Tuning a minibinder against an ArsR family regulator

Our target is an ArsR family transcriptional regulator from Actinomycetes: MDGSTVAAQDRDDEGLGHQHPVDPERVAAARRRQLSVDDASRLTALLGLLADPVRVRILYALDSVEELCVGDLVMALNSTQDAVGYGLRMLRTAGLVTNRRAGRTVYYRLADEFPEPLREHCLRRLVQLTRRRDGEELVTDD

We start from this minibinder: SLEAIIEALKDPHGRDQYAIRSLIQFERKKGNSERLREILRDLERGARAAERIGNREAARFFRSLAREARRLLRRR

Predicted structure:
Amino acid sequence: MDGSTVAAQDRDDEGLGHQHPVDPERVAAARRRQLSVDDASRLTALLGLLADPVRVRILYALDSVEELCVGDLVMALNSTQDAVGYGLRMLRTAGLVTNRRAGRTVYYRLADEFPEPLREHCLRRLVQLTRRRDGEELVTDD
Amino acid sequence: SLEAIIEALKDPHGRDQYAIRSLIQFERKKGNSERLREILRDLERGARAAERIGNREAARFFRSLAREARRLLRRR
């Protein structure tokens, strides 16, 4: 506890009231656990690809029912073939979906290597959290 | 350069290009050559699909990223 100036320690923080670190143990723990700049950049790139309603809805559908062909995805999402097709290509390039052929039909599903934290937290938990915080028009069919 | 980044962000594909480029570099840094080859094949397929429907902008987008992935697979 630094008692050099009492007035500088009120809620104003003029730079005289608080010495940093305020909590050395938590700062040290945060440094030991910190996300590297490279990992943060890769995470934001991945999240940027997911910041597209069509792509999120594609992933959510494939998590819900295992696999769908492009035409059935277009129907299920009430979207367009161009939007679904482009979204699937982006997701496949990022390694988030894979496909298989059955005759002339190509089916898509979540990749076997789909990141489990992304599946659990982004597709399942964050969607649920968004719905629970809906004191405002949460629209599950947009 | 900063101007190149700003111009890419104005392009409809600019954000996707930036994101895929970042993933390509990440896999290169990890030494995941097999994953890079998969990415390259997907980009080449995307370019061919864009060409088939006459979408020149998408074709350029996929070809540009494929060139970059190909260059990094030659390594050096």
């Amino acid at each position: 506890m630094d008692g050099s100036t009492v007035a500088a320690q009120d809620r104003d923080d003029e730079g005289l009231g608080h010495q940093h670190p305020v909590d050395p143990e938590r700062v040290a723990a945060a440094r030991r656990r910190q996300l590297s700049v490279d990992d943060a950049s890769r995470l934001t790139a991945l999240l940027g690809l997911l910041a597209d309603p069509v792509r999120v809805r594609i992933l959510y559908a494939l998590d819900s029912v295992e696999e769908l062909c492009v035409g059935d995805l277009v129907m299920a999402l009430n979207s367009t073939q161009d939007a679904v097709g482009y979204g699937l290509r982006m997701l496949r390039t990022a390694g988030l979906v894979t496909n298989r052929r059955a005759g002339r039909t190509v089916y898509y599903r979540l990749a076997d290597e789909f990141p489990e934290p992304l599946r659990e937290h982004c597709l399942r938990r964050l969607v649920q959290l968004t719905r629970r915080r809906d004191g405002e028009e949460l629209v599950t069919d947009d | 350069s900063l101007e190149a980044i700003i111009e890419a962000l104005k392009d409809p594909h600019g954000r996707d290009q930036y994101a895929i480029r970042s993933l390509i570099q990440f896999e290169r840094k990890k030494g995941n050559s097999e994953r890079l080859r998969e990415i390259l094949r997907d980009l080449e397929r995307g370019a061919r699909a864009a060409e088939r429907i006459g979408n020149r902008e998408a074709a350029r987008f996929f070809r540009s990223l494929a060139r970059e992935a190909r260059r990094l697979l030659r390594r050096r």

Every structure here is generated by a model, and every effect on binding is predicted from those structures rather than measured.

We begin with L43S. The binder's Leu43, in helix 3, has no consistent contact with the target. L43S appears detrimental to predicted binding, and the starting design remains the incumbent. The variant cannot be placed reliably on the target. Contacts do not explain this, though the leucine may support the binder's own fold.

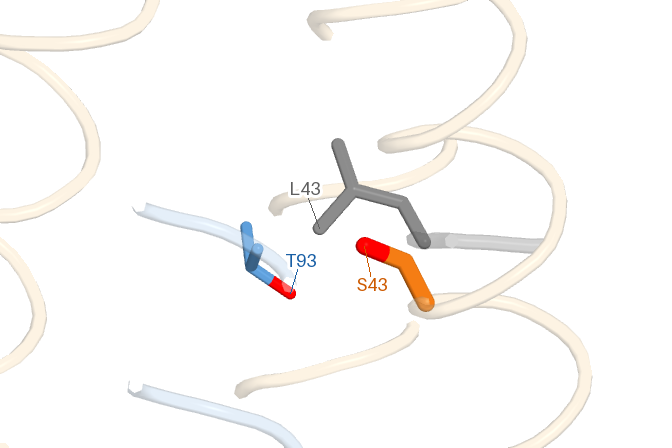
L43S near the target's Thr93, with the old side chain in gray, the new one in orange and target residues in blue. These views use one predicted model apiece and draw its polar contacts as dashes; the text goes by what most predictions agree on, which may be fewer bonds.

Further back along that helix, R35E replaces an arginine that hydrogen-bonds to the backbone of the target's Thr93. When it is introduced into the incumbent, predicted binding declines. No dependable complex emerges. Arginine can donate a hydrogen bond to a backbone carbonyl and glutamate cannot, which may account for the loss.

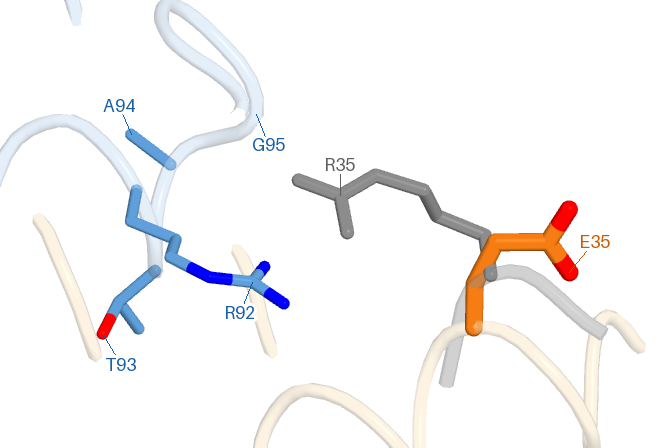
R35E beside target residues Arg92, Thr93, Ala94 and Gly95.

Now take S22V/D42T. Ser22, in the binder's helix 2, grazes the target's Ala45, while Asp42 in helix 3 forms a salt bridge with the target's Arg92. This variant is predicted to be a weaker binder than the incumbent. Its placement is uncertain. Losing the charge pair is a plausible cause, but we cannot separate the mutations.

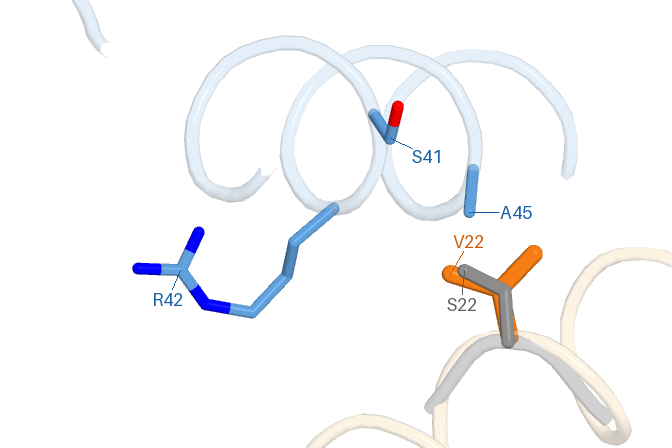
S22V, laid onto the earlier design's pose, with target residues Ser41, Arg42 and Ala45.

D42R changes only the aspartate that pairs with the target's Arg92. Predicted affinity after this mutation is reduced. The model settles on no clear binding arrangement, probably because an attraction has become a repulsion between arginines.

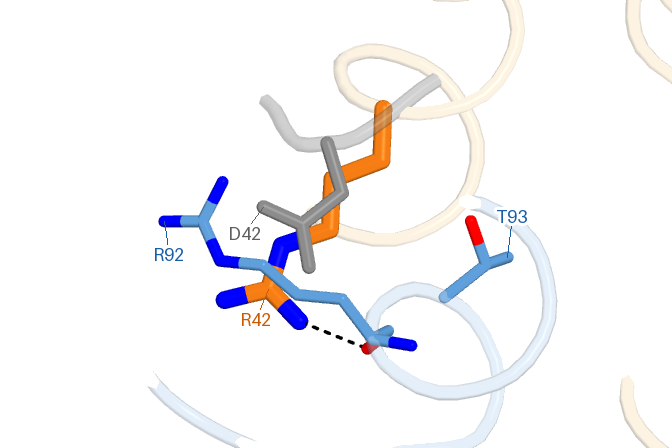
D42R with the target's Arg92 and Thr93.

With D16L we return to helix 2. Asp16 forms a salt bridge with the target's Arg55, hydrogen-bonds to Tyr86, and rests against that ring and Met90. Swapped into the incumbent, the leucine impairs predicted binding. We get no trustworthy complex. Leucine might suit the greasy neighbors, but it cannot supply the polar interactions that presumably anchor this position.

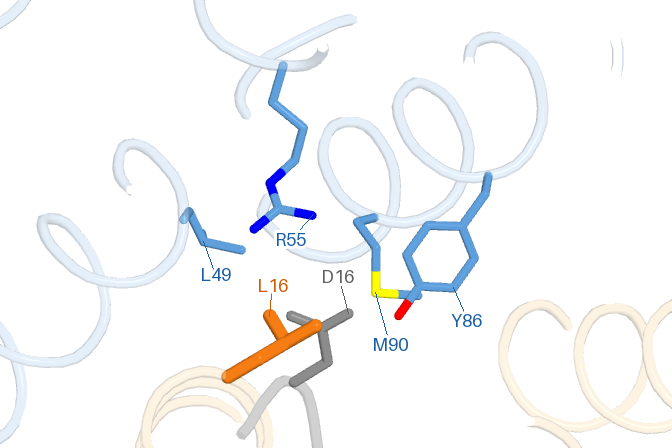
D16L among target residues Leu49, Arg55, Tyr86 and Met90.

Next comes R35N/G46E. The binder's Arg35 bonds to the backbone of the target's Thr93, and Gly46, also in helix 3, just brushes the target's Arg89. The pair appears detrimental to modelled binding. The binder's position is left unresolved. Asparagine can donate a hydrogen bond but may be too short here, and glutamate may crowd the space that glycine leaves open.

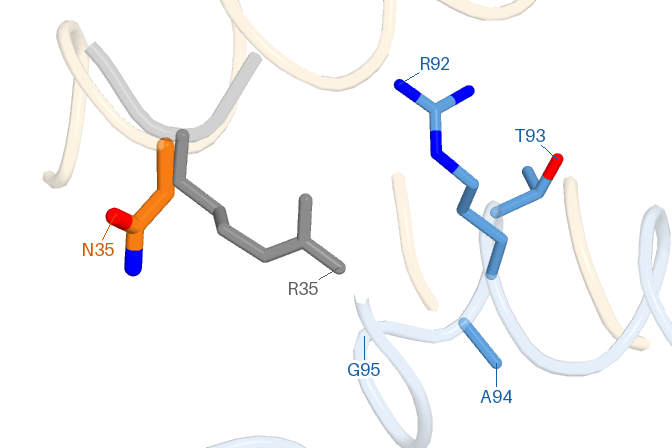
R35N with target residues Arg92, Thr93, Ala94 and Gly95.

Consider I20R/R45Y. Ile20, in helix 2, nestles against the target's Leu49, Met90 and Thr93, while the binder's Arg45 in helix 3 sits close to a like charge, the target's Arg92. When these mutations enter the incumbent, predicted binding declines. No convincing complex forms in the model. Pushing a charge into a largely nonpolar patch could outweigh any relief from removing the repulsion.

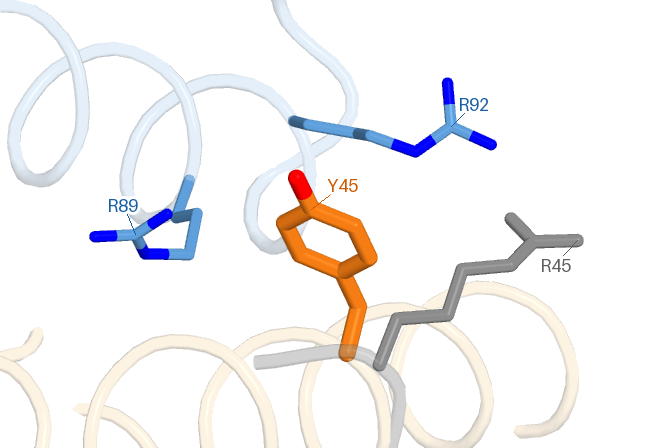
R45Y, overlaid on the earlier design's pose, with the target's Arg89 and Arg92.

F26E replaces a helix 2 ring that lies against the target's Arg42. This variant is expected to be a weaker binder than the incumbent. It has no well-defined pose. You might expect glutamate to pair with arginine, but the broad ring may matter more, and the target's nearby Asp38 could repel an acid.

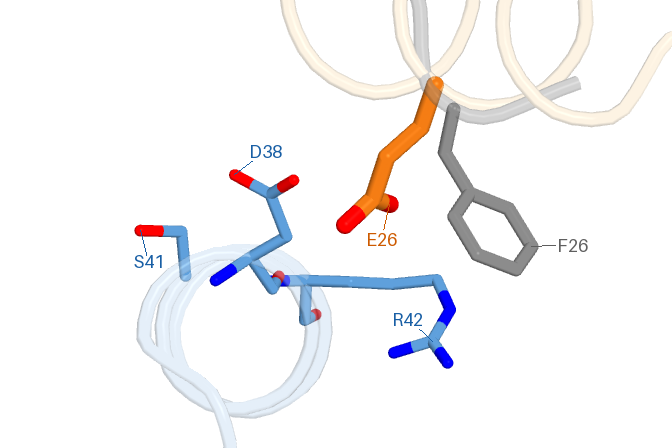
F26E, superimposed on the earlier design's pose, with target residues Asp38, Ser41 and Arg42.

R45A/G46R shifts an arginine one step along helix 3. The binder's Arg45 is near the target's Arg92, and Gly46 lightly touches Arg89. Computed affinity after the shift is reduced. We have no reliable contacts to inspect, but the mutations may simply move the repulsion toward Arg89 while adding bulk where there was none.

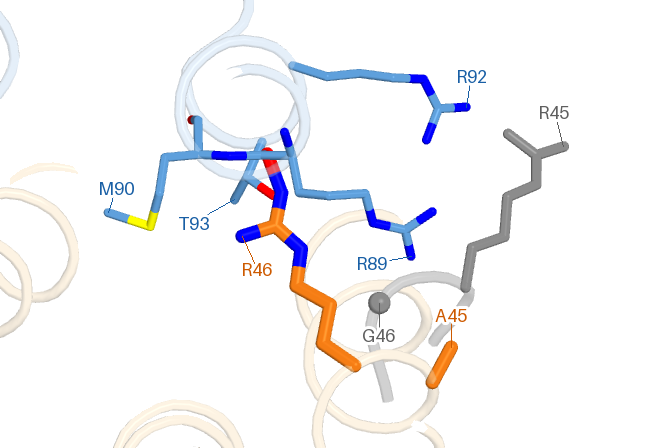
R45A/G46R facing target residues Arg89, Met90, Arg92 and Thr93.

In D42K/F61Y, we change the salt-bridge partner of the target's Arg92 along with Phe61, which leans on the target's Met90 from helix 4. Swapped into the incumbent, this pair impairs predicted binding. The docking is again uncertain. Lysine probably suffers the same repulsion as arginine at position 42, although the tyrosine's share is unknown.

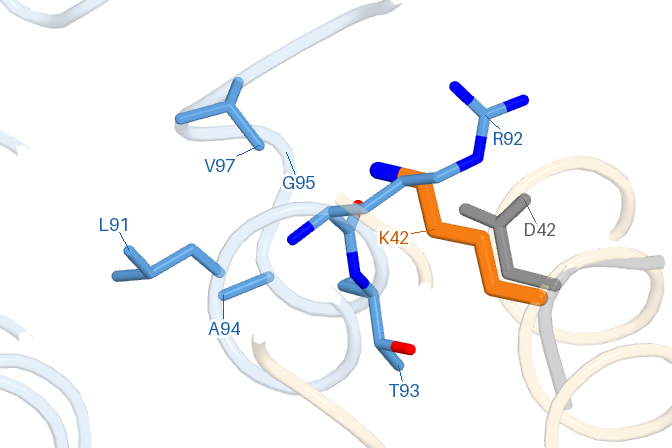
D42K, laid onto the earlier design's pose, with target residues Leu91 through Gly95 and Val97.

Now we try I20K/R45E. The binder's Ile20 contacts the target's Leu49, Met90 and Thr93, and its Arg45 faces Arg92. The combination appears detrimental to predicted binding. The model finds no stable placement. Glutamate ought to complement Arg92, so suspicion falls on burying a lysine at position 20, but this variant alone cannot settle that.

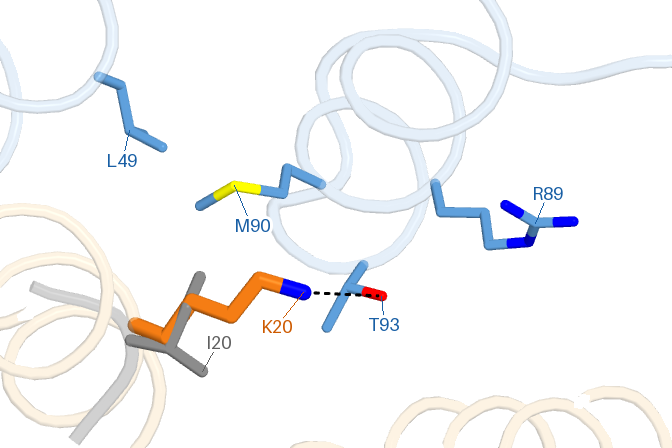
I20K among target residues Leu49, Arg89, Met90 and Thr93.

K29I/R35D alters the binder's Lys29, which makes a salt bridge from helix 2 to the target's Asp38, and Arg35, the partner of the Thr93 backbone. When both are introduced into the incumbent, modelled binding declines. The resulting complex is too uncertain to read. Neither replacement can reproduce the original polar interaction, so either could be responsible.

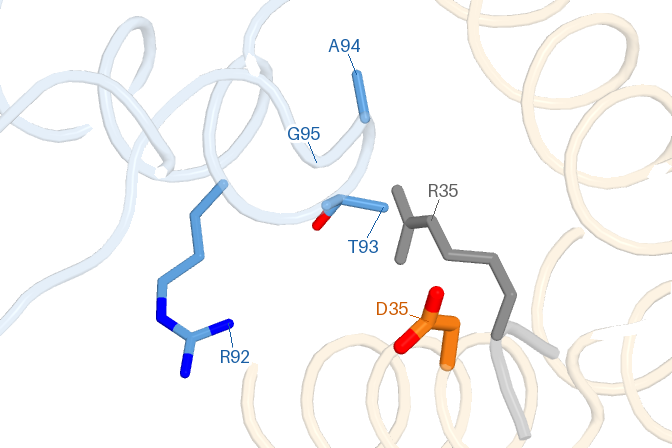
R35D beside target residues Arg92, Thr93, Ala94 and Gly95.

L43N revisits the binder leucine that makes no steady contact with the target. The L43N variant is predicted to bind more weakly than the incumbent, which is still our starting design. As with serine, no credible pose appears. Both results suggest that the binder needs a hydrophobic residue here to hold its helices together.

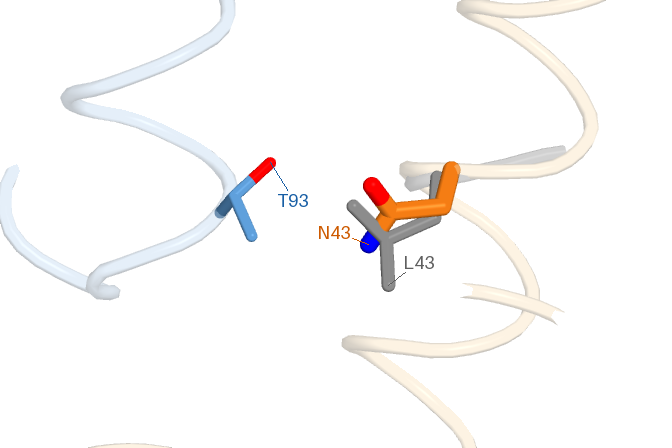
L43N, overlaid on the earlier design's pose, near the target's Thr93.

Turn to A19I/E34P. Ala19, in helix 2, sits against the target's Ala45 and Leu49, while Glu34 in helix 3 has no regular partner on the target. Predicted affinity is essentially unchanged, so we keep the incumbent. Ile19 retains the alanine's contacts and reaches the target's Gly48, Pro34 stays off the interface, and the binder's Phe62 loses touch with Met90. The gain and loss may cancel.

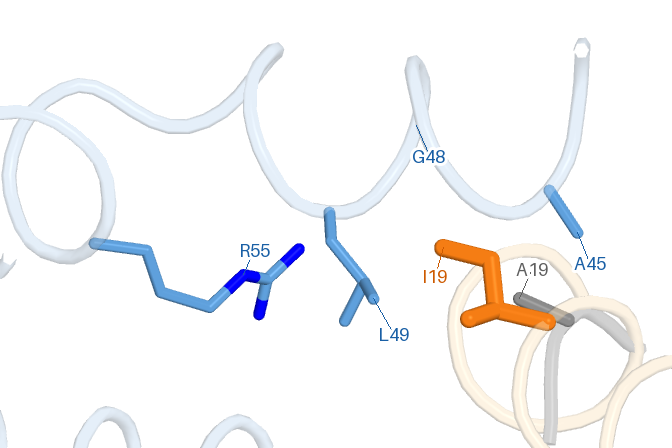
A19I with target residues Ala45, Gly48, Leu49 and Arg55.

F62Y adds a hydroxyl to a helix 4 ring that contacts the target's Tyr86, Arg89 and Met90. Swapped into the incumbent, it does not appreciably alter predicted binding, and we leave it behind. Tyrosine touches the same residues and gains no hydrogen bond to the target, which suggests that the ring does the work.

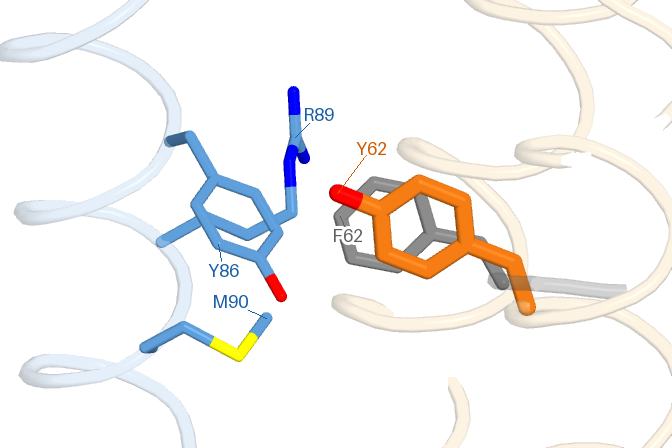
F62Y against target residues Tyr86, Arg89 and Met90.

Next is S22K/I53K. The binder's Ser22 only skims the target's Ala45, and Ile53 in helix 3 makes no lasting target contact. The pair appears beneficial to predicted binding, and this variant becomes the incumbent. Lys22 still just grazes Ala45, whereas Lys53 forms a salt bridge with the target's Asp82. That new charge pair is the likelier explanation, although neither lysine is tested alone.

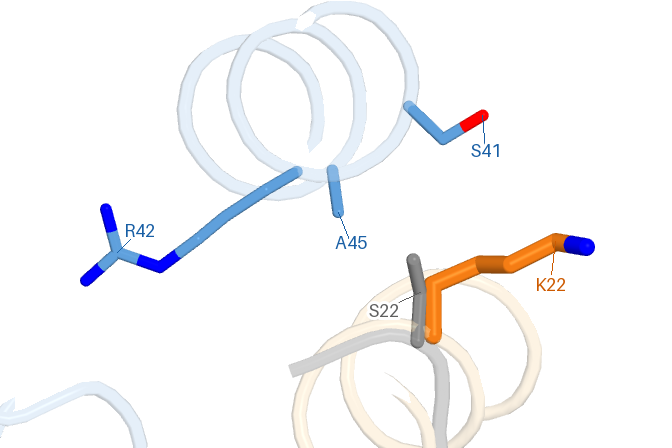
S22K beside target residues Ser41, Arg42 and Ala45.

On this background we try R45E/F61M. The binder's Arg45 still lies near the target's Arg92, and Phe61 now touches both Tyr86 and Met90. When the pair is introduced into the incumbent, predicted binding improves, so we carry both mutations forward. Glu45 forms salt bridges with the target's Arg89 and Arg92, while Met61 keeps only the Tyr86 contact. Turning repulsion into attraction probably helps, though methionine may contribute. This also strengthens our suspicion of the lysine in I20K/R45E.

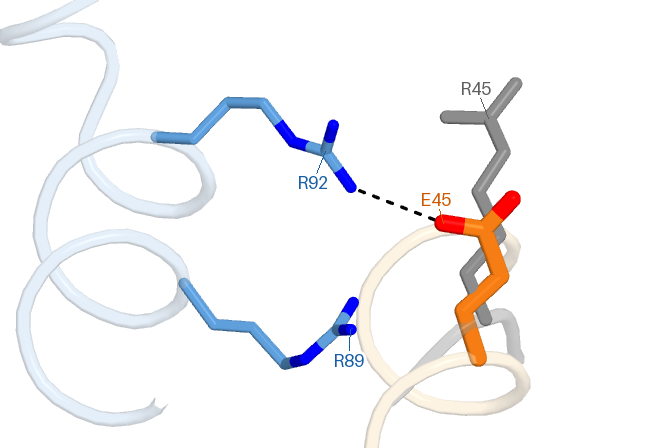
R45E with the target's Arg89 and Arg92.

A19N returns us to the binder alanine resting on the target's Ala45 and Leu49. The A19N variant is predicted to be a stronger binder than the incumbent and takes its place. Asn19 keeps those contacts and adds Gly48, and the binder's Leu23 now settles against the target's Arg42, Ala45 and Leu46. Isoleucine also reached Gly48 without a net gain, albeit alongside a proline mutation and on an earlier background. So the benefit may come from helix 2 seating more snugly, though the contacts do not show why asparagine would cause that.

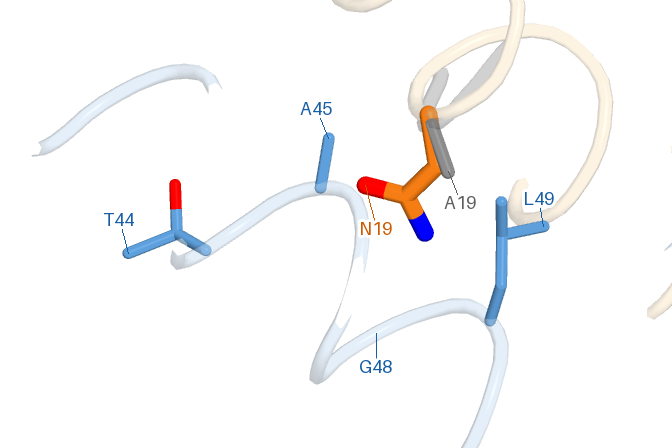
A19N with target residues Thr44, Ala45, Gly48 and Leu49.

That gives us our best design, which carries A19N/S22K/R45E/I53K/F61M and is predicted to bind far better than the start, with a confidently modelled interface: SLEAIIEALKDPHGRDQYNIRKLIQFERKKGNSERLREILRDLEEGARAAERKGNREAARMFRSLAREARRLLRRR

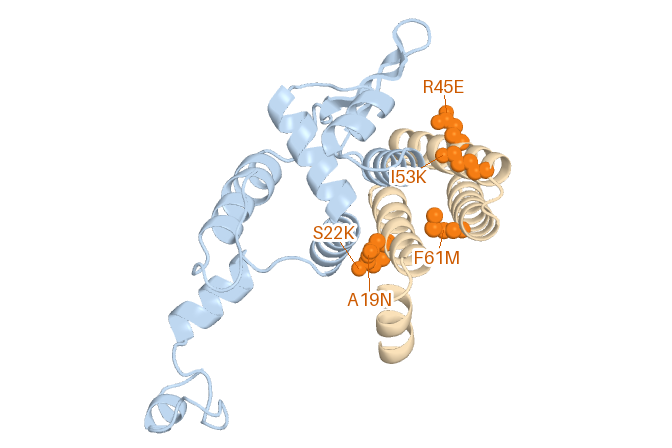
The whole final complex, with the target in pale blue, the binder in pale orange and the side chains that differ from the start as orange spheres.

So what does this target want? The predictions favor a largely nonpolar center laid down by the binder's helix 2. Ile20 meets the target's Leu49 and Thr93, Leu23 covers Arg42, Ala45, Leu46 and Ala94, and the Phe26 ring lies against Asp38 and Arg42. Beside them, asparagine is favored over alanine at position 19. From helix 4, Met61 touches the target's Tyr86, and position 62 covers Tyr86, Arg89 and Met90 about equally well with phenylalanine or tyrosine.

Around that center, the predictions favor matched charges. The binder offers Asp16 to the target's Arg55 and Tyr86, and Asp42 and Glu45 to Arg92, with Glu45's bridge to Arg89 absent from the final model. Its Lys29 and Lys53 answer the target's Asp38 and Asp82. Arg35 provides a long hydrogen-bond donor for the Thr93 backbone, and in the final complex Lys22 hydrogen-bonds to Thr44.

The predictions argue against positive charge facing the target's Arg92, against giving up Asp16, Phe26 or Arg35, and against polar replacements for Leu43, even though it has no steady target contact. Charge at position 20 and large side chains at position 46 also look unfavorable, but those are tested only in pairs, so hold those lessons more loosely.